Interviewer: The target is dihydromonapterin reductase from Halomonas, possibly a single domain of it: MSASPILITGGAQRVGHYCAQRLLDDGHPLIVGYRREHASLEALRRRGAITLQGDFAERAGILDFIARLREETSALRAIVHNAASWAADAEDDGNGAHFERLFNVHMQAPYLINRHCRELLEACGEPQRDIVHITDHLALHGMKEHAAYAATKAGLDNLTRSFAALYAPRIQVNAIAPGPVMLNGEDDGAIGEDARLHSAMGLVPGPGVIYQSLRYLLDNRFTTGVTLTVDGGSAGC

The starting minibinder is: MKYELNVYSEEDAVDKSSAIYTDPDFEEIPAEPFFSALSENVVQVDPASKKDGKVYLVYHEKSEDGDDDDYDLKVAEVTEVN

Structure prediction before any mutation:
Amino acid sequence: MSASPILITGGAQRVGHYCAQRLLDDGHPLIVGYRREHASLEALRRRGAITLQGDFAERAGILDFIARLREETSALRAIVHNAASWAADAEDDGNGAHFERLFNVHMQAPYLINRHCRELLEACGEPQRDIVHITDHLALHGMKEHAAYAATKAGLDNLTRSFAALYAPRIQVNAIAPGPVMLNGEDDGAIGEDARLHSAMGLVPGPGVIYQSLRYLLDNRFTTGVTLTVDGGSAGC
Amino acid sequence: MKYELNVYSEEDAVDKSSAIYTDPDFEEIPAEPFFSALSENVVQVDPASKKDGKVYLVYHEKSEDGDDDDYDLKVAEVTEVN
Repeated sequence: MSASPILITGGAQRVGHYCAQRLLDDGHPLIVGYRREHASLEALRRRGAITLQGDFAERAGILDFIARLREETSALRAIVHNAASWAADAEDDGNGAHFERLFNVHMQAPYLINRHCRELLEACGEPQRDIVHITDHLALHGMKEHAAYAATKAGLDNLTRSFAALYAPRIQVNAIAPGPVMLNGEDDGAIGEDARLHSAMGLVPGPGVIYQSLRYLLDNRFTTGVTLTVDGGSAGC
Repeated sequence: MKYELNVYSEEDAVDKSSAIYTDPDFEEIPAEPFFSALSENVVQVDPASKKDGKVYLVYHEKSEDGDDDDYDLKVAEVTEVN
């Protein structure tokens, strides 16, 4: 009996790409959700990953992705919701358009995918099935210039507990809330310095710590409804 | 120590990153010593990879042709400068 694939969204870039490569290293068949073509997707395809385009900015794009996912596989071992978008409140000219996009990417897509793909997870013949939401370590603490972003990530965090309750005992549902594990475009141009100062651990450890957390959740048969904060203590700063 | 990045072409970066991720002879080492060689546009850096005395970085930069969510995969060999 062949292994059921893992779906990871936002797997073309950054943490998602690293995790996608590591999931392949661990022998999982992989479906990678992506929005725009990147050279990194060819690397995954050469390793046997199936790539599936989806633009989650609008509900119709999410439903189209779900329909094509259901044509691609009859079962899923796990779903990793890593697709994300970033926008400052100042980029919204008061019309709320960026908030709608963030809502769709961070909350609507996981919500609809979880609902429509429950049966794919339940069809998996392996003893464990998982949903993992990638949230954000600061979502529940508020973000001065990113209120819409933080609100939608907090909403995703809450969806973790709601789906855990609904989908027990067949499917575990958890979240990982990353902190500053690598450089990003919102840090200053000096490599890693400000990110080190924002965590109690005083380092920027790279994306490997997120995969370690994912691996723990995928292998642990007695963890559901929790958010693992992986931020070196930065949320308490 | 000062370091310089010898950046692979886009096509070669795809092939090299695949080799780095699949070949068990690559040793994972911390990337932090090499951060000073990275440009301001770098948004993600994997752990560095070492094989046969050579060190490689796999990283992502902001794409000039995409929106804020769009990044290019890069691979570079790290060399020490004088």

Designer: The structures and binding effects here are a model's predictions, presumably sensible estimates, and none has been measured.

Interviewer: What does F35S/D65F do to the binder?

Designer: That mutant ranks worse than the starting design. It trades an aromatic ring in the second helix for a small hydroxyl, and a loop carboxylate for an exposed ring. Neither design docks with confidence, so no contacts explain the drop. The starting design remains our template, the best so far and the one we build on.

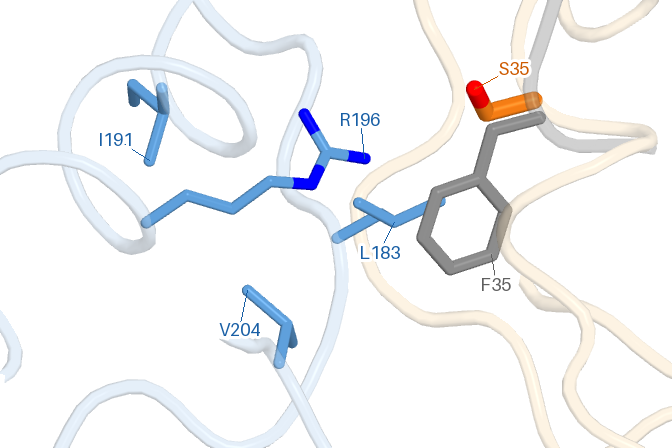
F35S near target Leu183, Ile191, Arg196 and Val204, with the old side chain in gray, the new one in orange and target residues in blue. In every panel, a dashed line is a polar contact in that particular model; some don't hold up in repeat predictions, and the text doesn't count them.

Interviewer: How about D46E/P47T/D67E?

Designer: Predicted binding is essentially unchanged. Two acidic side chains, in the binder's second strand and in a loop, grow longer but keep their charge, and Pro47 in that strand becomes a more flexible threonine. The placement on the target is still uncertain, and the template stays.

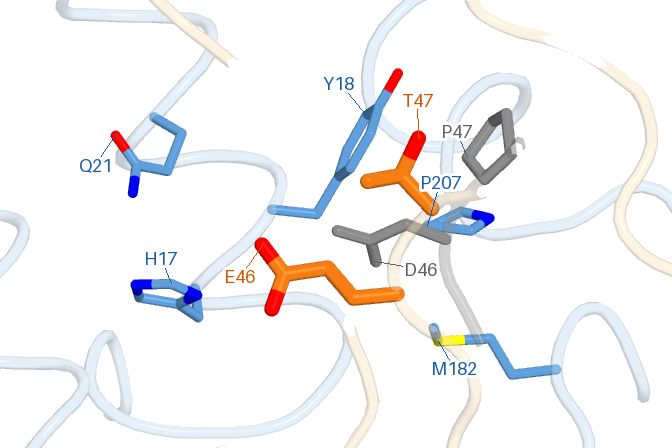
D46E and P47T with target His17, Tyr18, Gln21, Met182 and Pro207.

Interviewer: And D70Q on its own?

Designer: It is inferior by the score, so we keep Asp70. Glutamine removes a negative charge from a binder loop. That charge may help against the target, but without a reliable pose for either design I cannot name a partner for it.

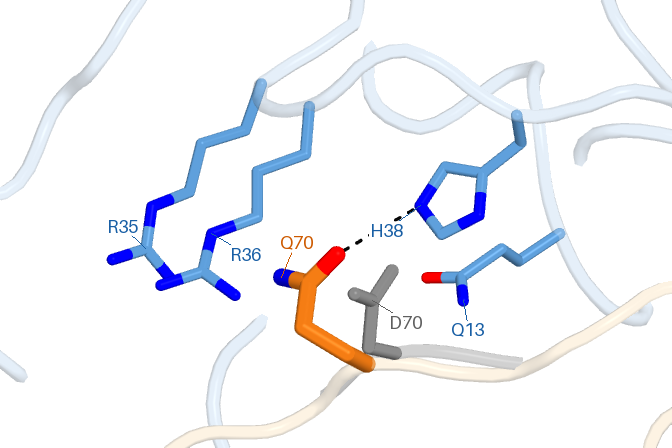
D70Q with target Gln13, Arg35, Arg36 and His38.

Interviewer: What happens with E32D/F35L?

Designer: It ranks about level with the template and is not adopted. Both substitutions lie in the binder's second helix and preserve the general chemistry, acidic at position 32 and hydrophobic at 35. The model still cannot settle on a binding mode.

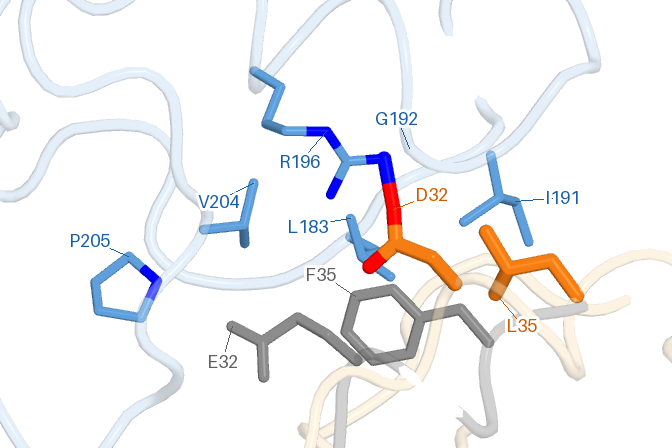
F35L and E32D with target Leu183, Ile191, Arg196 and Val204.

Interviewer: What about Y21L, in the binder's first helix?

Designer: Predicted affinity is lower. Leucine is hydrophobic but lacks tyrosine's flat ring and hydroxyl. One of those may matter, although the docking is too uncertain to show how. Tyr21 stays.

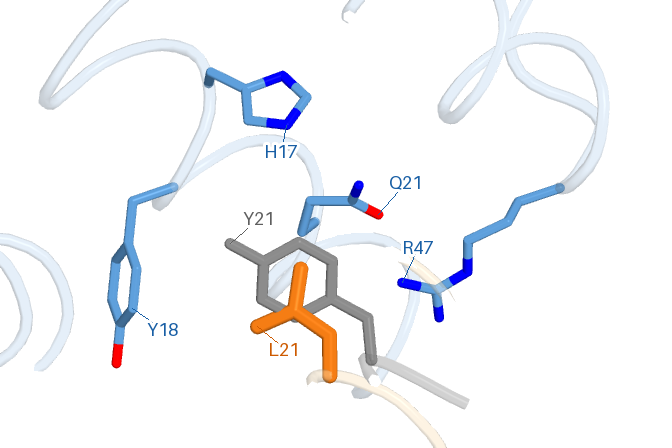
Y21L with target His17, Tyr18, Gln21 and Arg47.

Interviewer: How does D15Q/Y21A fare?

Designer: It ranks worse and is set aside. The binder's first helix loses a negative charge and most of the side chain at position 21. Again there are no trustworthy contacts to compare. The result fits a preference for a ring at 21, but D15Q could also be responsible.

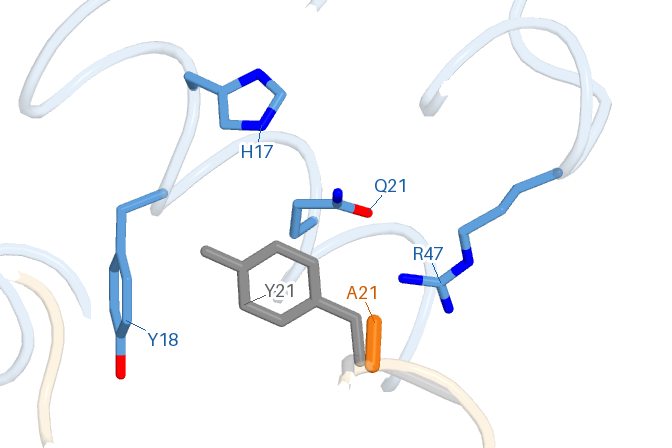
Y21A with target His17, Tyr18, Gln21 and Arg47.

Interviewer: And S18V/Y21F?

Designer: Predicted binding is improved, and this mutant becomes the template. A confident pose now appears, with the binder's first helix against the target. Binder Val18 rests on target Ala43 and Arg46, while binder Phe21 lies against target Gln21 and Arg47, all of them in helices.

Arginine and glutamine have polar tips, but their carbon stems offer surface for nonpolar packing. Both substitutions remove a hydroxyl, and phenylalanine keeps the ring that leucine and alanine lacked. That plausibly suits this patch, though I cannot divide the credit between them.

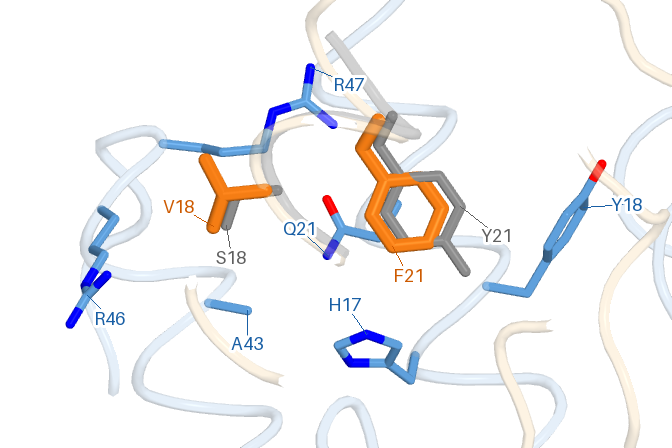
Y21F and S18V with target Gln21, Ala43, Arg46 and Arg47.

Interviewer: What does H60F do?

Designer: It is superior by the score, so we carry it forward. His60, in the binder's third strand, packs against target Gln13, Arg14 and His17. Phenylalanine keeps those neighbors and reaches target Ser40 as well. A slightly larger, less polar ring probably fills this space better.

Elsewhere, binder Glu10 gains contact with target Ala39, while a backbone hydrogen bond between binder Val43 and target Leu183 is lost. The effect therefore extends beyond the substituted residue.

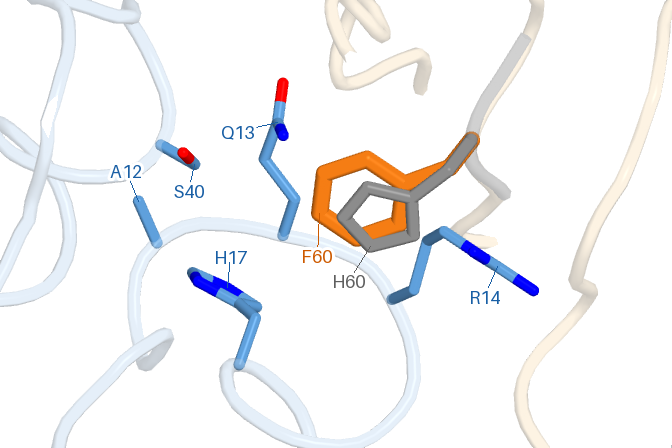
H60F with target Ala12, Gln13, Arg14, His17 and Ser40.

Interviewer: How does V45H/D70S compare?

Designer: Predicted affinity is much lower, and the model loses confidence in the pose. In the template, Val45 in the second strand only grazes target Pro207. Binder Asp70 does more, forming a salt bridge with target Arg36 and lying against His38.

Serine cannot supply that charge. Since D70Q also ranks worse, losing the carboxylate is a reasonable suspect, but the bulkier, more polar histidine at 45 may contribute too. We keep neither substitution.

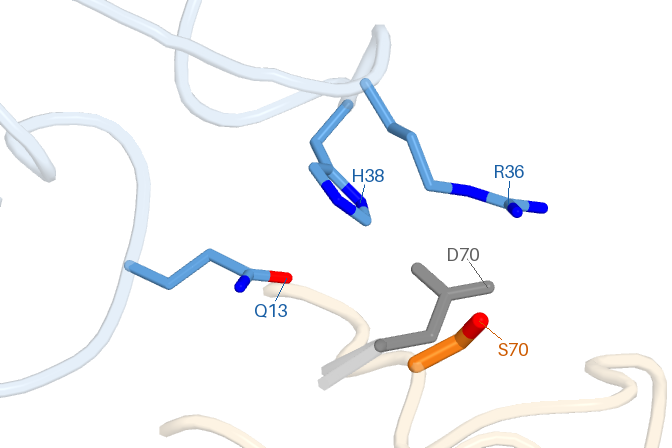
D70S, overlaid on the template's pose, with target Gln13, Arg36 and His38.

Interviewer: What about V42E/F60L?

Designer: That ranks far worse, with no dependable docking, and the template stands. Binder Val42 sits in a loop at the edge of target Leu183, and glutamate would bring a charge toward that nonpolar side chain. Leucine at binder position 60 gives up the flat face that meets target Gln13, Arg14, His17 and Ser40. Either could be costly, and this mutant does not separate them.

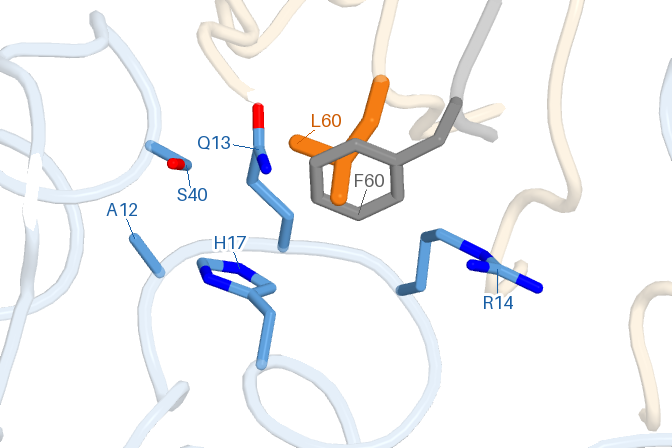
F60L, overlaid on the template's pose, with target Gln13, Arg14, His17 and Ser40.

Interviewer: And V45I alone?

Designer: Predicted binding is reduced, so Val45 stays. Where valine just brushes target Pro207, the binder's isoleucine packs against target Leu183. That looks like a sensible hydrophobic pairing, and the contacts do not explain the decline. A new contact need not make a better design.

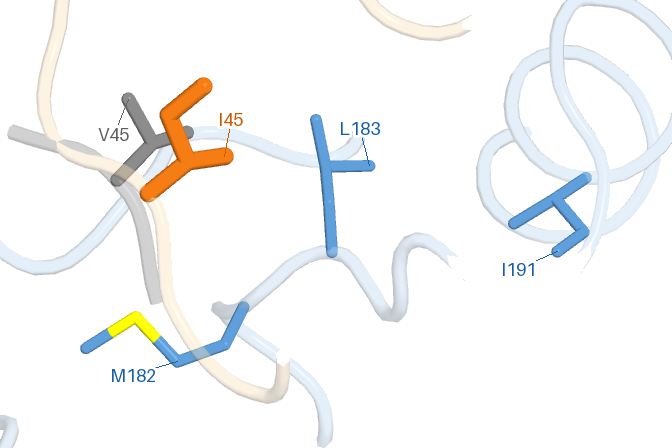
V45I with target Met182, Leu183 and Ile191.

Interviewer: What comes of T22P?

Designer: It ranks better and becomes the template. Position 22 lies in the loop just after the binder's first helix, and both threonine and proline pack against target Arg47. Binder Phe21 now also touches target Tyr18, while binder Asp67 loses its salt bridge to target Arg35.

Proline restricts the backbone, so it may hold the end of the helix in a shape that presents Phe21 well. That is an inference, since the partner of position 22 itself is the same.

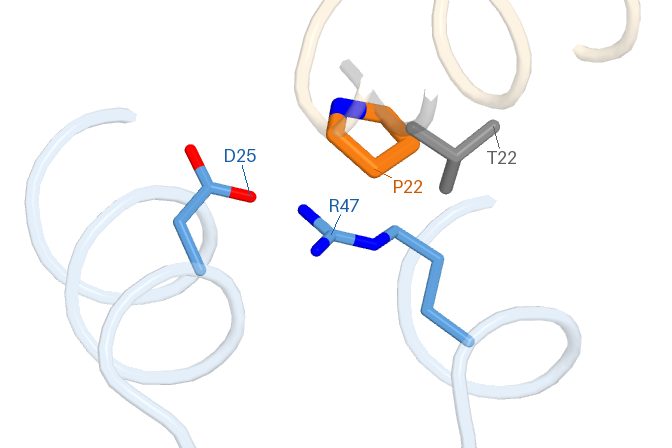
T22P with target Asp25 and Arg47.

Interviewer: How about S17V?

Designer: It is far inferior by the score and is not kept. Ser17, in the binder's first helix, makes only glancing contact with target Gln21 and Ala43. With valine, the complex is no longer confidently placed. A branched side chain might crowd this spot in the present template, but those slight contacts hardly account for so large a drop.

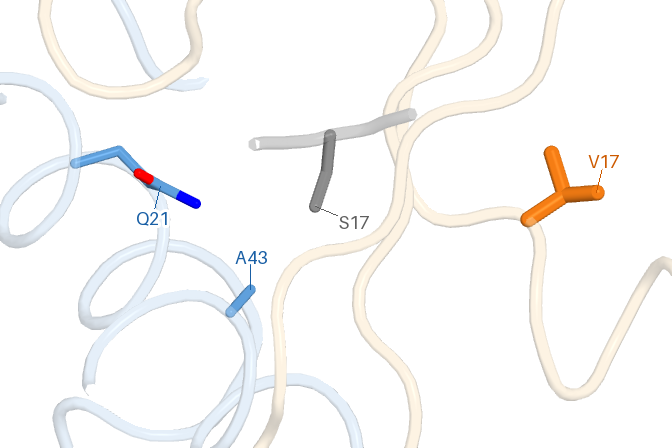
S17V, overlaid on the template's pose, with target Gln21 and Ala43.

Interviewer: What does S36A/F60R/Y71M give?

Designer: Predicted binding is sharply reduced and the pose becomes unreliable, so the template stays. Ser36, in the binder's second helix, scarcely reaches target Gly189. The other two positions are more involved. Binder Phe60 and the loop residue Tyr71 both pack against target Gln13 and Arg14, and Tyr71 also has a backbone hydrogen bond with Gln13.

The mutant removes both rings and puts a positive charge near target Arg14. That seems an unfavorable combination, but no single substitution can be blamed.

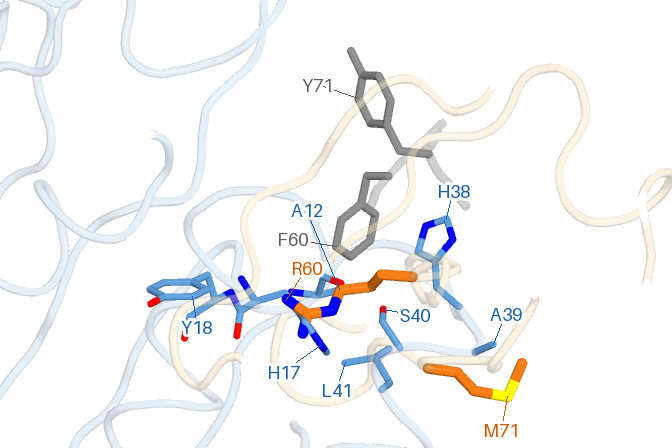
F60R and Y71M, overlaid on the template's pose, with target His17, Tyr18, His38 and Ser40.

Interviewer: And S17V/D46N/P47H?

Designer: Predicted affinity is higher, and all three substitutions enter the template. Binder Val17 now packs against target Ala43. In the binder's second strand, Asp46 and Pro47 previously both leaned on target Tyr18. Asn46 keeps that contact, adds packing with target Arg14 and hydrogen-bonds to its backbone. His47 forms a hydrogen bond with target Arg22.

Asparagine can donate a hydrogen bond where aspartate ordinarily cannot, and histidine offers a polar side chain that proline lacks. Meanwhile, binder Gln44 loses contact with target Pro207, and binder Val45 with target Leu183.

S17V alone ranks far worse, so its effect evidently depends on its companions. Perhaps the altered strand lets the binder settle differently and accommodate it. This does not show that valine itself helps.

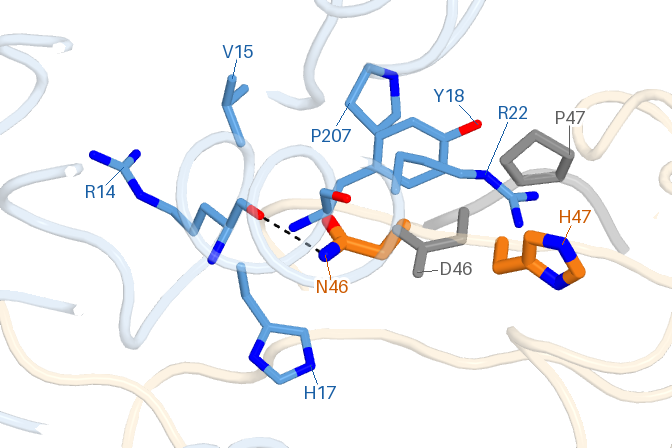
D46N and P47H with target Arg14, His17, Tyr18 and Arg22.

Interviewer: What about H47A?

Designer: It ranks far worse, and we retain His47. Alanine cannot make the side-chain hydrogen bond to target Arg22, and the model no longer finds a convincing pose. This single substitution shows that histidine matters to the prediction in this template, plausibly through that bond, though its bulk may count too.

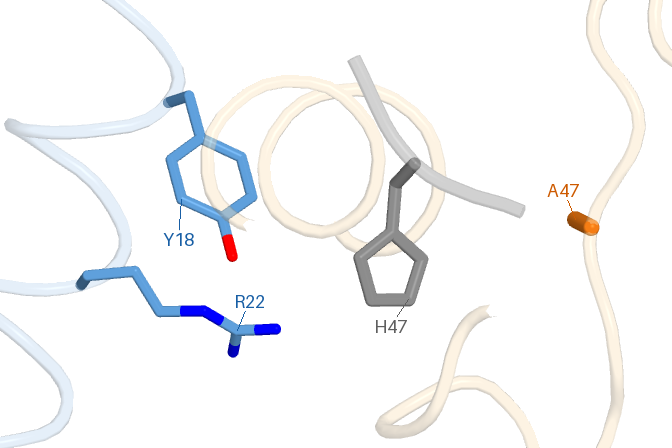
H47A, overlaid on the template's pose, with target Tyr18 and Arg22.

Interviewer: Which design is best overall?

Designer: The one carrying S17V/S18V/Y21F/T22P/D46N/P47H/H60F. It ranks far better than the start and has a confident predicted interface. Its sequence is: MKYELNVYSEEDAVDKVVAIFPDPDFEEIPAEPFFSALSENVVQVNHASKKDGKVYLVYFEKSEDGDDDDYDLKVAEVTEVN

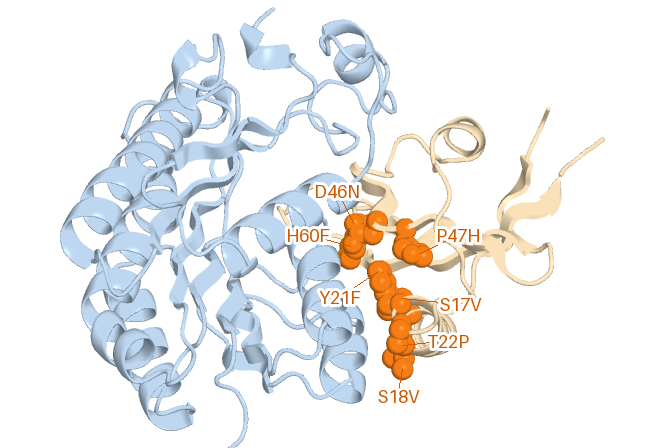
The final complex, with the target in pale blue, the binder in pale orange and side chains that differ from the start as orange spheres.

Interviewer: What does this target want from a binder?

Designer: The predictions favor nonpolar side chains facing the target helix that runs through Ala39, Ala43 and Arg47. Binder Val14, Val17, Val18 and Pro22 provide them, with Asp15 forming a salt bridge to target Arg46. On the neighboring helix, binder Phe21 covers target Tyr18, Gln21 and Arg22, while binder Glu28 and His47 supply polar partners for Arg22.

Around target Gln13 and Arg14, they favor rings at binder positions 60 and 71, especially phenylalanine at 60. The amides of binder Gln44 and Asn46 suit the backbone of target Arg14. An acid at binder position 70 pairs with target Arg35 and Arg36. At target Leu183, binder Phe35 provides packing and Val43 again makes its backbone hydrogen bond.

The predictions argue against removing the rings at binder positions 21, 60 and 71, though the evidence for the last two comes from combined substitutions. They also disfavor neutralizing Asp70, enlarging Val45, trimming His47 to alanine, or introducing Val17 without the accompanying strand substitutions.